# Mutating a minibinder against a YCII-related domain-containing protein

A glutamate, the second of an adjacent pair on a helix, stands at the centre of the site examined here. It belongs to the target, a bacterial YCII-related domain-containing protein, and lies among acidic side chains and small alanines, with arginines on a neighbouring helix.

Target sequence: MFIVILNYTAPLDEIDRHLEAHNTWLEENFAAGHFIASGRQDPRTGGLILARANDREELGRILARDPFGRNKVATHTVIDWRPSRASAESQWLLQP

Starting sequence of the 92-residue minibinder: GYEAILAQYSPLQQARLKLLARVVFRALRMRRREAGRNPDAPLDAAEMAAILEDRAQVAEEDGQPILRDYFRILLEFSDGDLVDFVRAFGSQ

All structures and effects described here are computed predictions, assessed at the binding interface rather than measured.

In the starting model, the binder's second helix runs along the target from Glu20 to Ala31, while its third and fourth helices converge on the central glutamate, Glu28. Each step mutates the binder and is compared with the baseline, the best design up to that point.

## Step 1: V23R

For the V23R variant, the predicted binding affinity declines sharply. Binder Val23 nestles against target Thr24, Glu27 and Glu28, and with arginine there the complex cannot be modelled reliably. Although the nearby glutamates might seem to invite a positive charge, the space is probably too tight for so long a side chain.

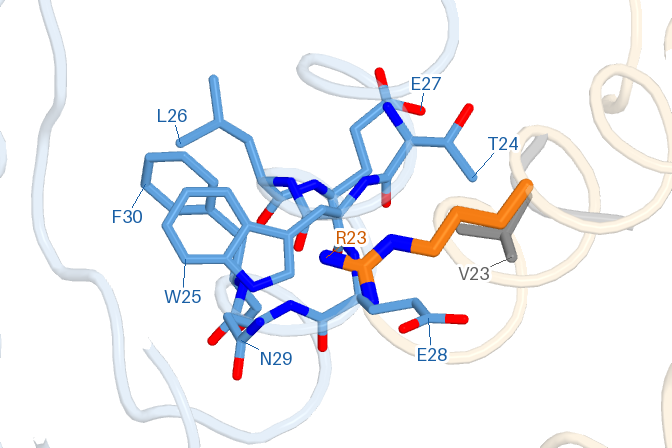
V23R laid onto the earlier pose beside target Thr24, Glu27 and Glu28, with the old side chain gray, the new one orange and target residues blue. In every panel, a dashed line is a polar contact in that particular model; the discussion ignores those that don't recur across predictions.

## Step 2: M30R

M30R amounts to a predicted setback. Binder Met30 lies across target Glu20, Ala21 and Thr24, whereas arginine only grazes Ala21 and forms no salt bridge with Glu20. Binder Arg22 also loses its packing against target Glu27. A flexible nonpolar side chain appears to cover this patch better, and Met30 stays.

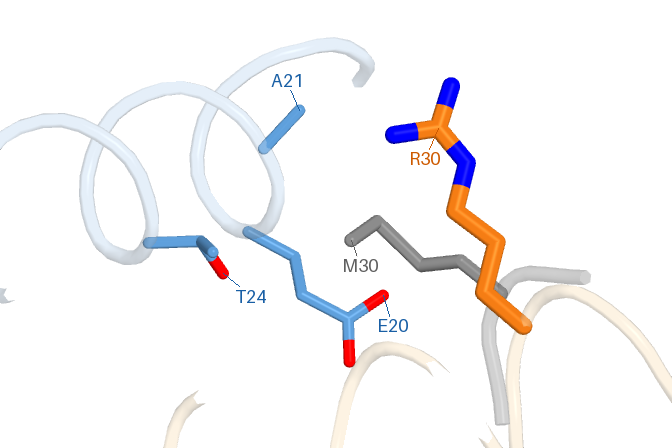
M30R with target Glu20, Ala21 and Thr24.

## Step 3: F89Y

F89Y probably makes no real difference to the computed affinity. Position 89 lies in the binder's fifth helix, where neither ring keeps a lasting contact with the target. The starting design remains the baseline.

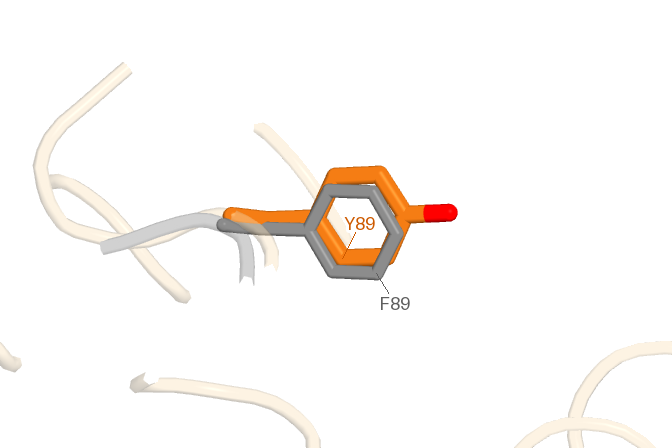
F89Y, with no target residue near enough to be drawn.

## Step 4: L19H

The L19H variant is predicted to bind more avidly than the baseline. Leu19, in the binder's second helix, rests on target Phe30 and Ala31. Histidine preserves that packing and adds a hydrogen bond to target Glu27, plausibly suiting a boundary between nonpolar and acidic surface. Although binder Asp62 loses a backbone hydrogen bond to target Arg61, L19H is carried forward.

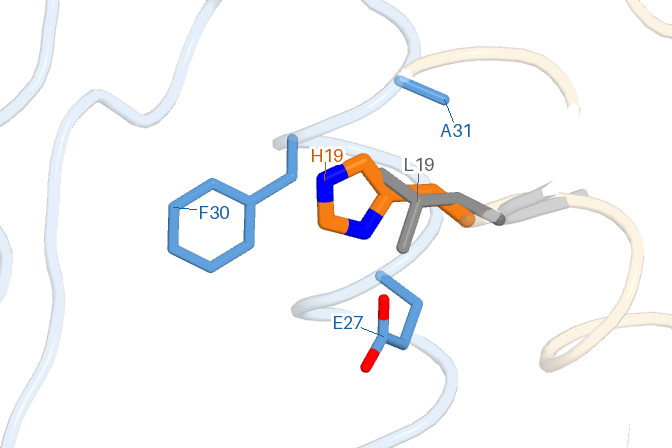
L19H with target Glu27, Phe30 and Ala31.

## Step 5: H19K

Modelled binding strength for H19K seems far lower than for the baseline. Lysine still lies against target Phe30 and Ala31 and replaces the hydrogen bond to Glu27 with a salt bridge. Binder Arg22 stops packing against Glu27, while binder Arg26 and Asp62 gain backbone hydrogen bonds with target Asn23 and Arg61, respectively. These contacts do not explain so large a loss. His19 is retained.

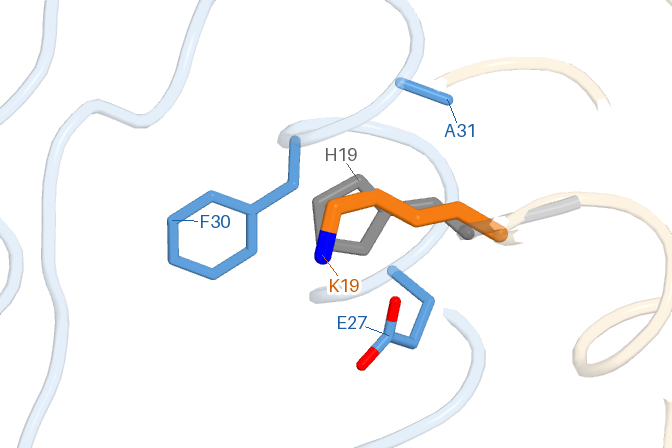
H19K with target Glu27, Phe30 and Ala31.

## Step 6: R16V

With R16V, the computed affinity falls steeply. Arg16, in the binder's second helix, leans on target Ala31, and the valine variant has no dependable docked arrangement. A short, branched side chain may fail to reproduce the contact made by arginine's long stem.

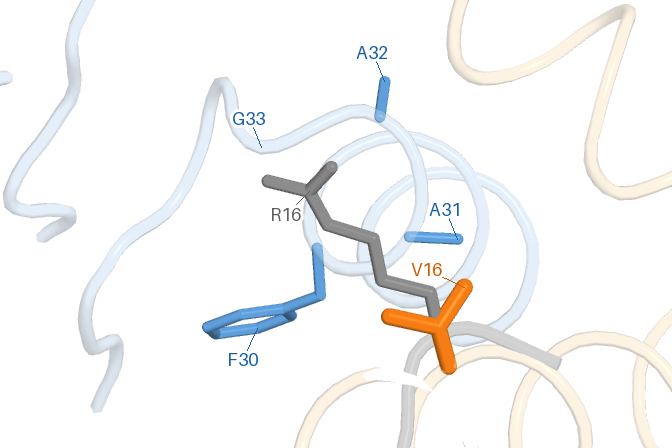
R16V with target Phe30, Ala31, Ala32 and Gly33.

## Step 7: R16Y

The prediction for R16Y is a major setback. Tyrosine replaces the same contact with target Ala31 and likewise leaves the binder's placement uncertain. Since a small side chain and a large aromatic one both fare badly, arginine's flexibility or charge may matter more than bulk. Arg16 stays.

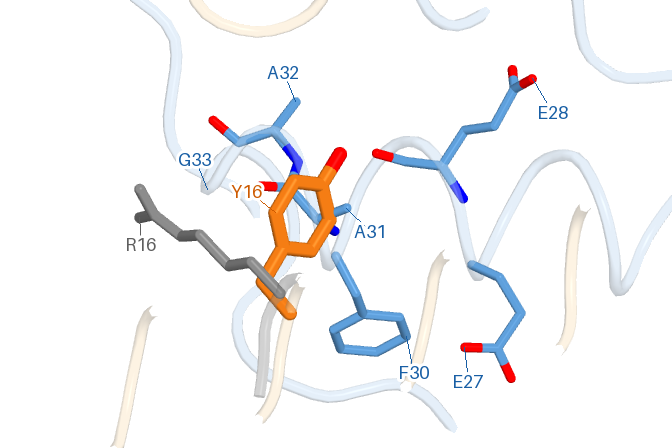
R16Y laid onto the earlier pose, near target Phe30, Ala31 and Ala32.

## Step 8: R26T

R26T reads as a probable gain in predicted affinity. Arg26, in the binder's second helix, forms a salt bridge with target Glu27; threonine gives this up and settles against target Glu20. Because binder His19 and Arg22 already engage Glu27, the bridge may be dispensable and a compact residue a better fit. R26T joins the baseline.

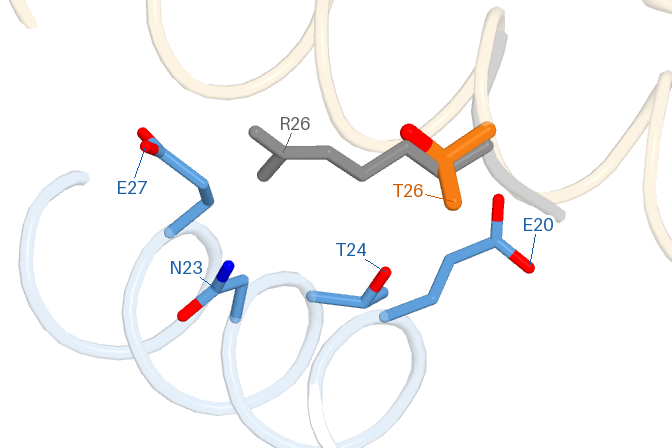
R26T with target Glu20, Asn23, Thr24 and Glu27.

## Step 9: R33K and D62L

The variant combining R33K and D62L is expected to bind less avidly than the baseline. At binder position 33, lysine preserves arginine's salt bridge with target Glu20. In the third helix, leucine exchanges the salt bridge between Asp62 and target Arg65 for simple packing. The lost charge pair is a plausible cause, but the two mutations are not separated, and neither is kept.

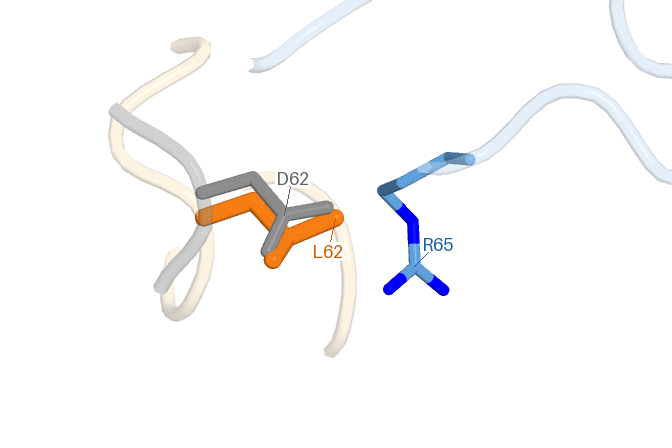
D62L with target Arg65.

## Step 10: D62E

Predicted binding strength for D62E seems level with the baseline. Glutamate maintains the salt bridge to target Arg65 and adds packing against it, to no evident benefit. Together with the previous step, this suggests that charge matters more here than length. The binder keeps Asp62.

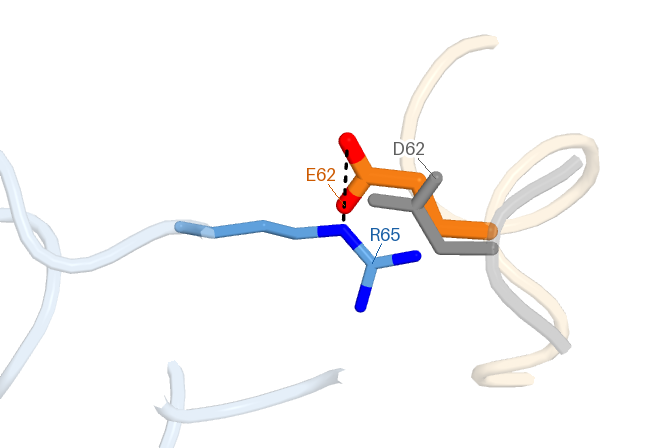
D62E with target Arg65.

## Step 11: F71R

For F71R, the modelled affinity drops markedly. Phe71, in the binder's fourth helix, presses against target Glu28. Arginine could in principle pair with that glutamate, yet no trustworthy complex emerges. The ring may supply a shape that the interface, or the binder's own fold, depends on, and the mutation is discarded.

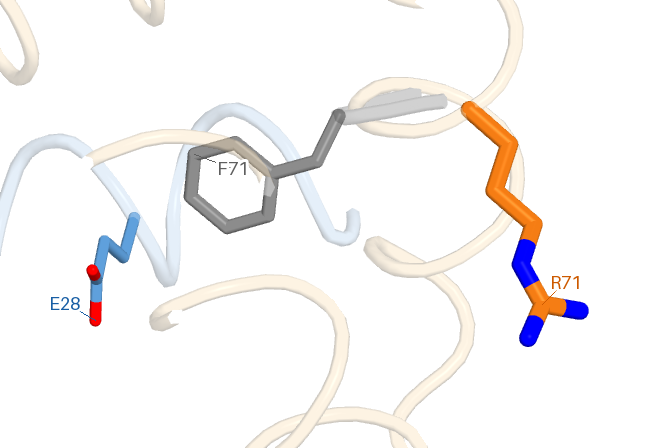
F71R laid onto the earlier pose, beside target Glu28.

## Step 12: I66L

I66L comes out as a neutral change in the predictions. Ile66, in the binder's fourth helix, sits against target Ala32, which leucine only brushes. That contact apparently contributes little, and the baseline is unchanged.

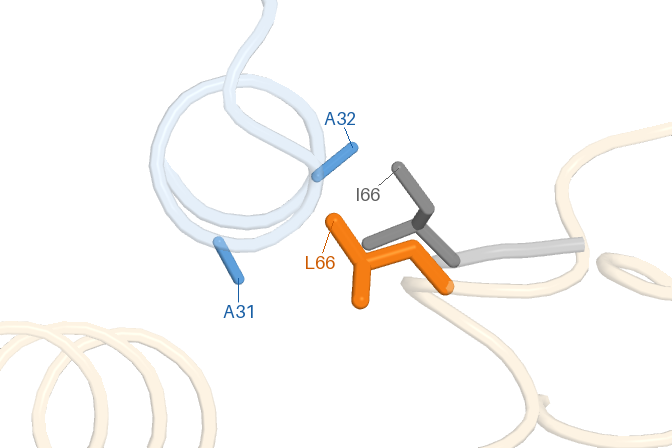
I66L with target Ala31 and Ala32.

## Step 13: F71Y

F71Y probably brings a gain in computed affinity. Tyrosine keeps the ring against target Glu28 and adds a hydrogen bond to it. Unlike arginine, it offers a polar partner while preserving the aromatic shape, which may account for the difference.

Elsewhere, binder His19 shifts its packing from target Ala31 to Glu27, binder Asp62 gains packing against target Arg65, and binder Gln64 loses its hydrogen bond to target Asn29. F71Y is carried forward.

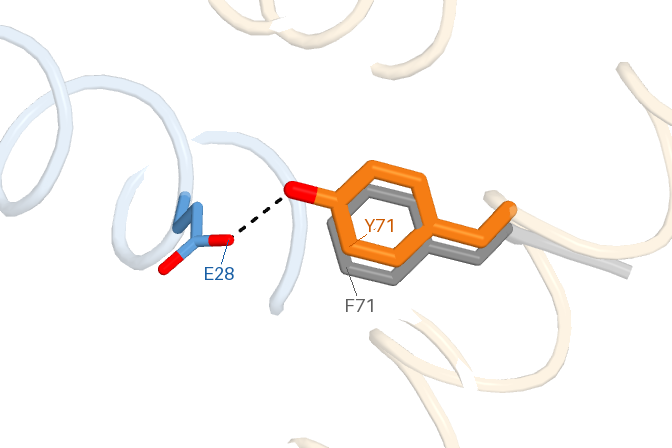
F71Y with target Glu28.

## Step 14: L20F and V23R

The variant with L20F and V23R is predicted to bind far less avidly than the baseline. Binder Leu20 contacts target Glu28 and Ala31, one helical turn from where Val23 meets Thr24, Glu27 and Glu28. With both enlarged, no convincing binding mode is found. V23R had this effect alone, so little can be inferred about L20F. Both are dropped.

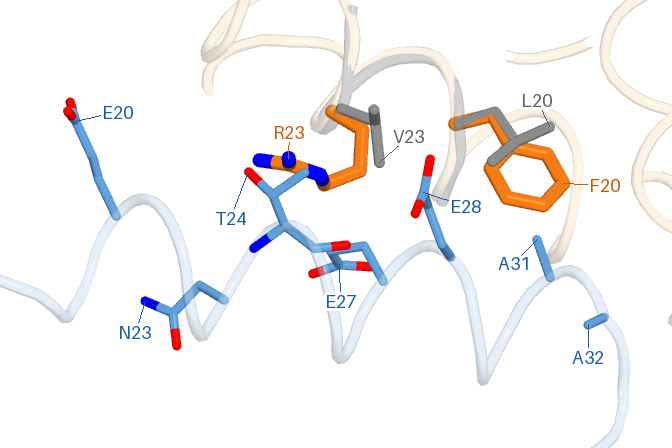
L20F and V23R laid onto the earlier pose, near target Thr24, Glu27, Glu28 and Ala31.

## Step 15: L20M

Computed binding strength for L20M seems much lower than for the baseline. Methionine keeps leucine's contact with target Ala31 but loses the one with Glu28, while binder His19 and Met30 pick up packing against target Ala31 and Ala21, respectively. Branched leucine may fill the space better, though these modest shifts hardly explain the size of the loss. Leu20 stays.

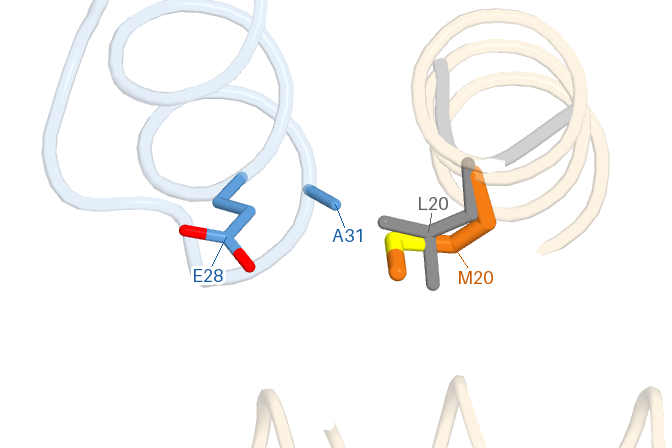
L20M with target Glu28 and Ala31.

## Step 16: R33K and Y70F

With R33K and Y70F together, the predicted affinity declines. The salt bridge from binder Arg33 to target Glu20 disappears, and lysine finds no stable partner. Binder residue 70 only skims target Ala31 with either ring, while binder His19 regains packing there. Both variants containing R33K fare worse, but lysine keeps the bridge in step 9 and is never tested alone, so its role remains uncertain. Neither mutation is adopted.

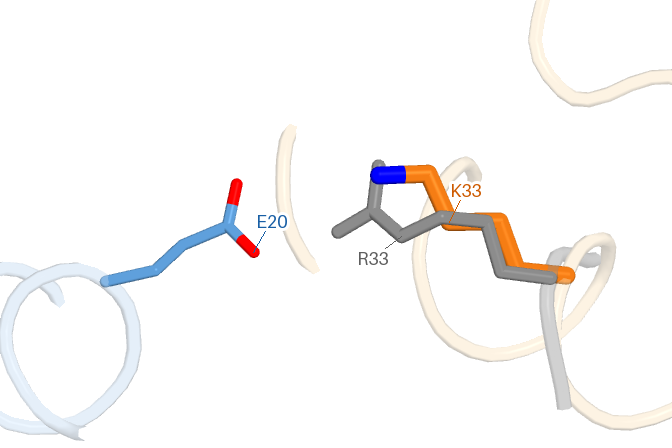
R33K with target Glu20.

## Step 17: V58R and Q64F

V58R with Q64F amounts to a predicted improvement. Val58, in the binder's third helix, has no persistent target contact; arginine reaches target Glu28 to form a salt bridge and lies against target Arg65, despite their like charges. In the binder's adjoining loop, Gln64 only grazes target Asn29, His34 and Arg65, whereas phenylalanine settles among His34, Glu58, Arg61 and Ile62.

Binder His19 and Met30 gain some packing, and binder Asp62 and Ile66 lose some. The new charge pair, the better-covered patch, or both could underlie the gain. The two mutations are kept together.

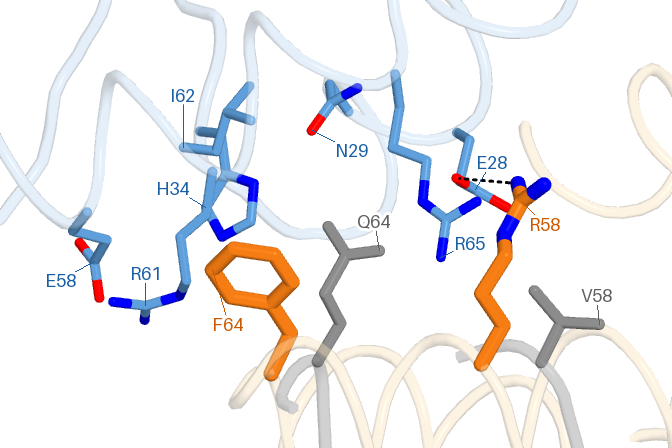
V58R and Q64F with target Glu28, His34, Glu58, Arg61, Ile62 and Arg65.

## L19H, R26T, V58R, Q64F and F71Y together

The design from step 17 is the best overall, and with these five mutations it is predicted to bind far better than the starting design.

Final sequence: GYEAILAQYSPLQQARLKHLARVVFTALRMRRREAGRNPDAPLDAAEMAAILEDRAQRAEEDGFPILRDYYRILLEFSDGDLVDFVRAFGSQ

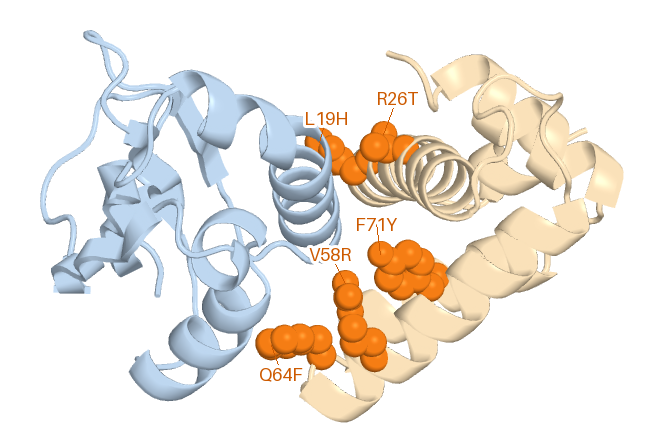
The final complex, with the target pale blue, the binder pale orange and side chains that differ from the start as orange spheres.

The predictions favor a binder that meets target Glu27 and Glu28 with side chains that both pack and hydrogen-bond: histidine at position 19 and tyrosine at 71. Around them, binder Arg22 pairs with Glu27, and Arg55 and Arg58 with Glu28. Close nonpolar packing comes from binder Leu20, Val23, Met30 and Leu67, with arginine preferred at 16 and compact threonine at 26.

Toward the edges, the favored design has Arg33 facing target Glu20 and an acidic residue at 62 facing target Arg65. It also sets an aromatic ring at 64 against target His34 and Ile62, a choice supported only in combination with Arg58.

The predictions disfavor adding positive charge merely because the site is acidic: arginine at binder positions 23, 30 or 71 and lysine at 19 all lower the expected affinity. They also discourage valine or tyrosine at 16 and methionine at 20. Where a side chain already fits closely, they favor a new polar contact that preserves that fit.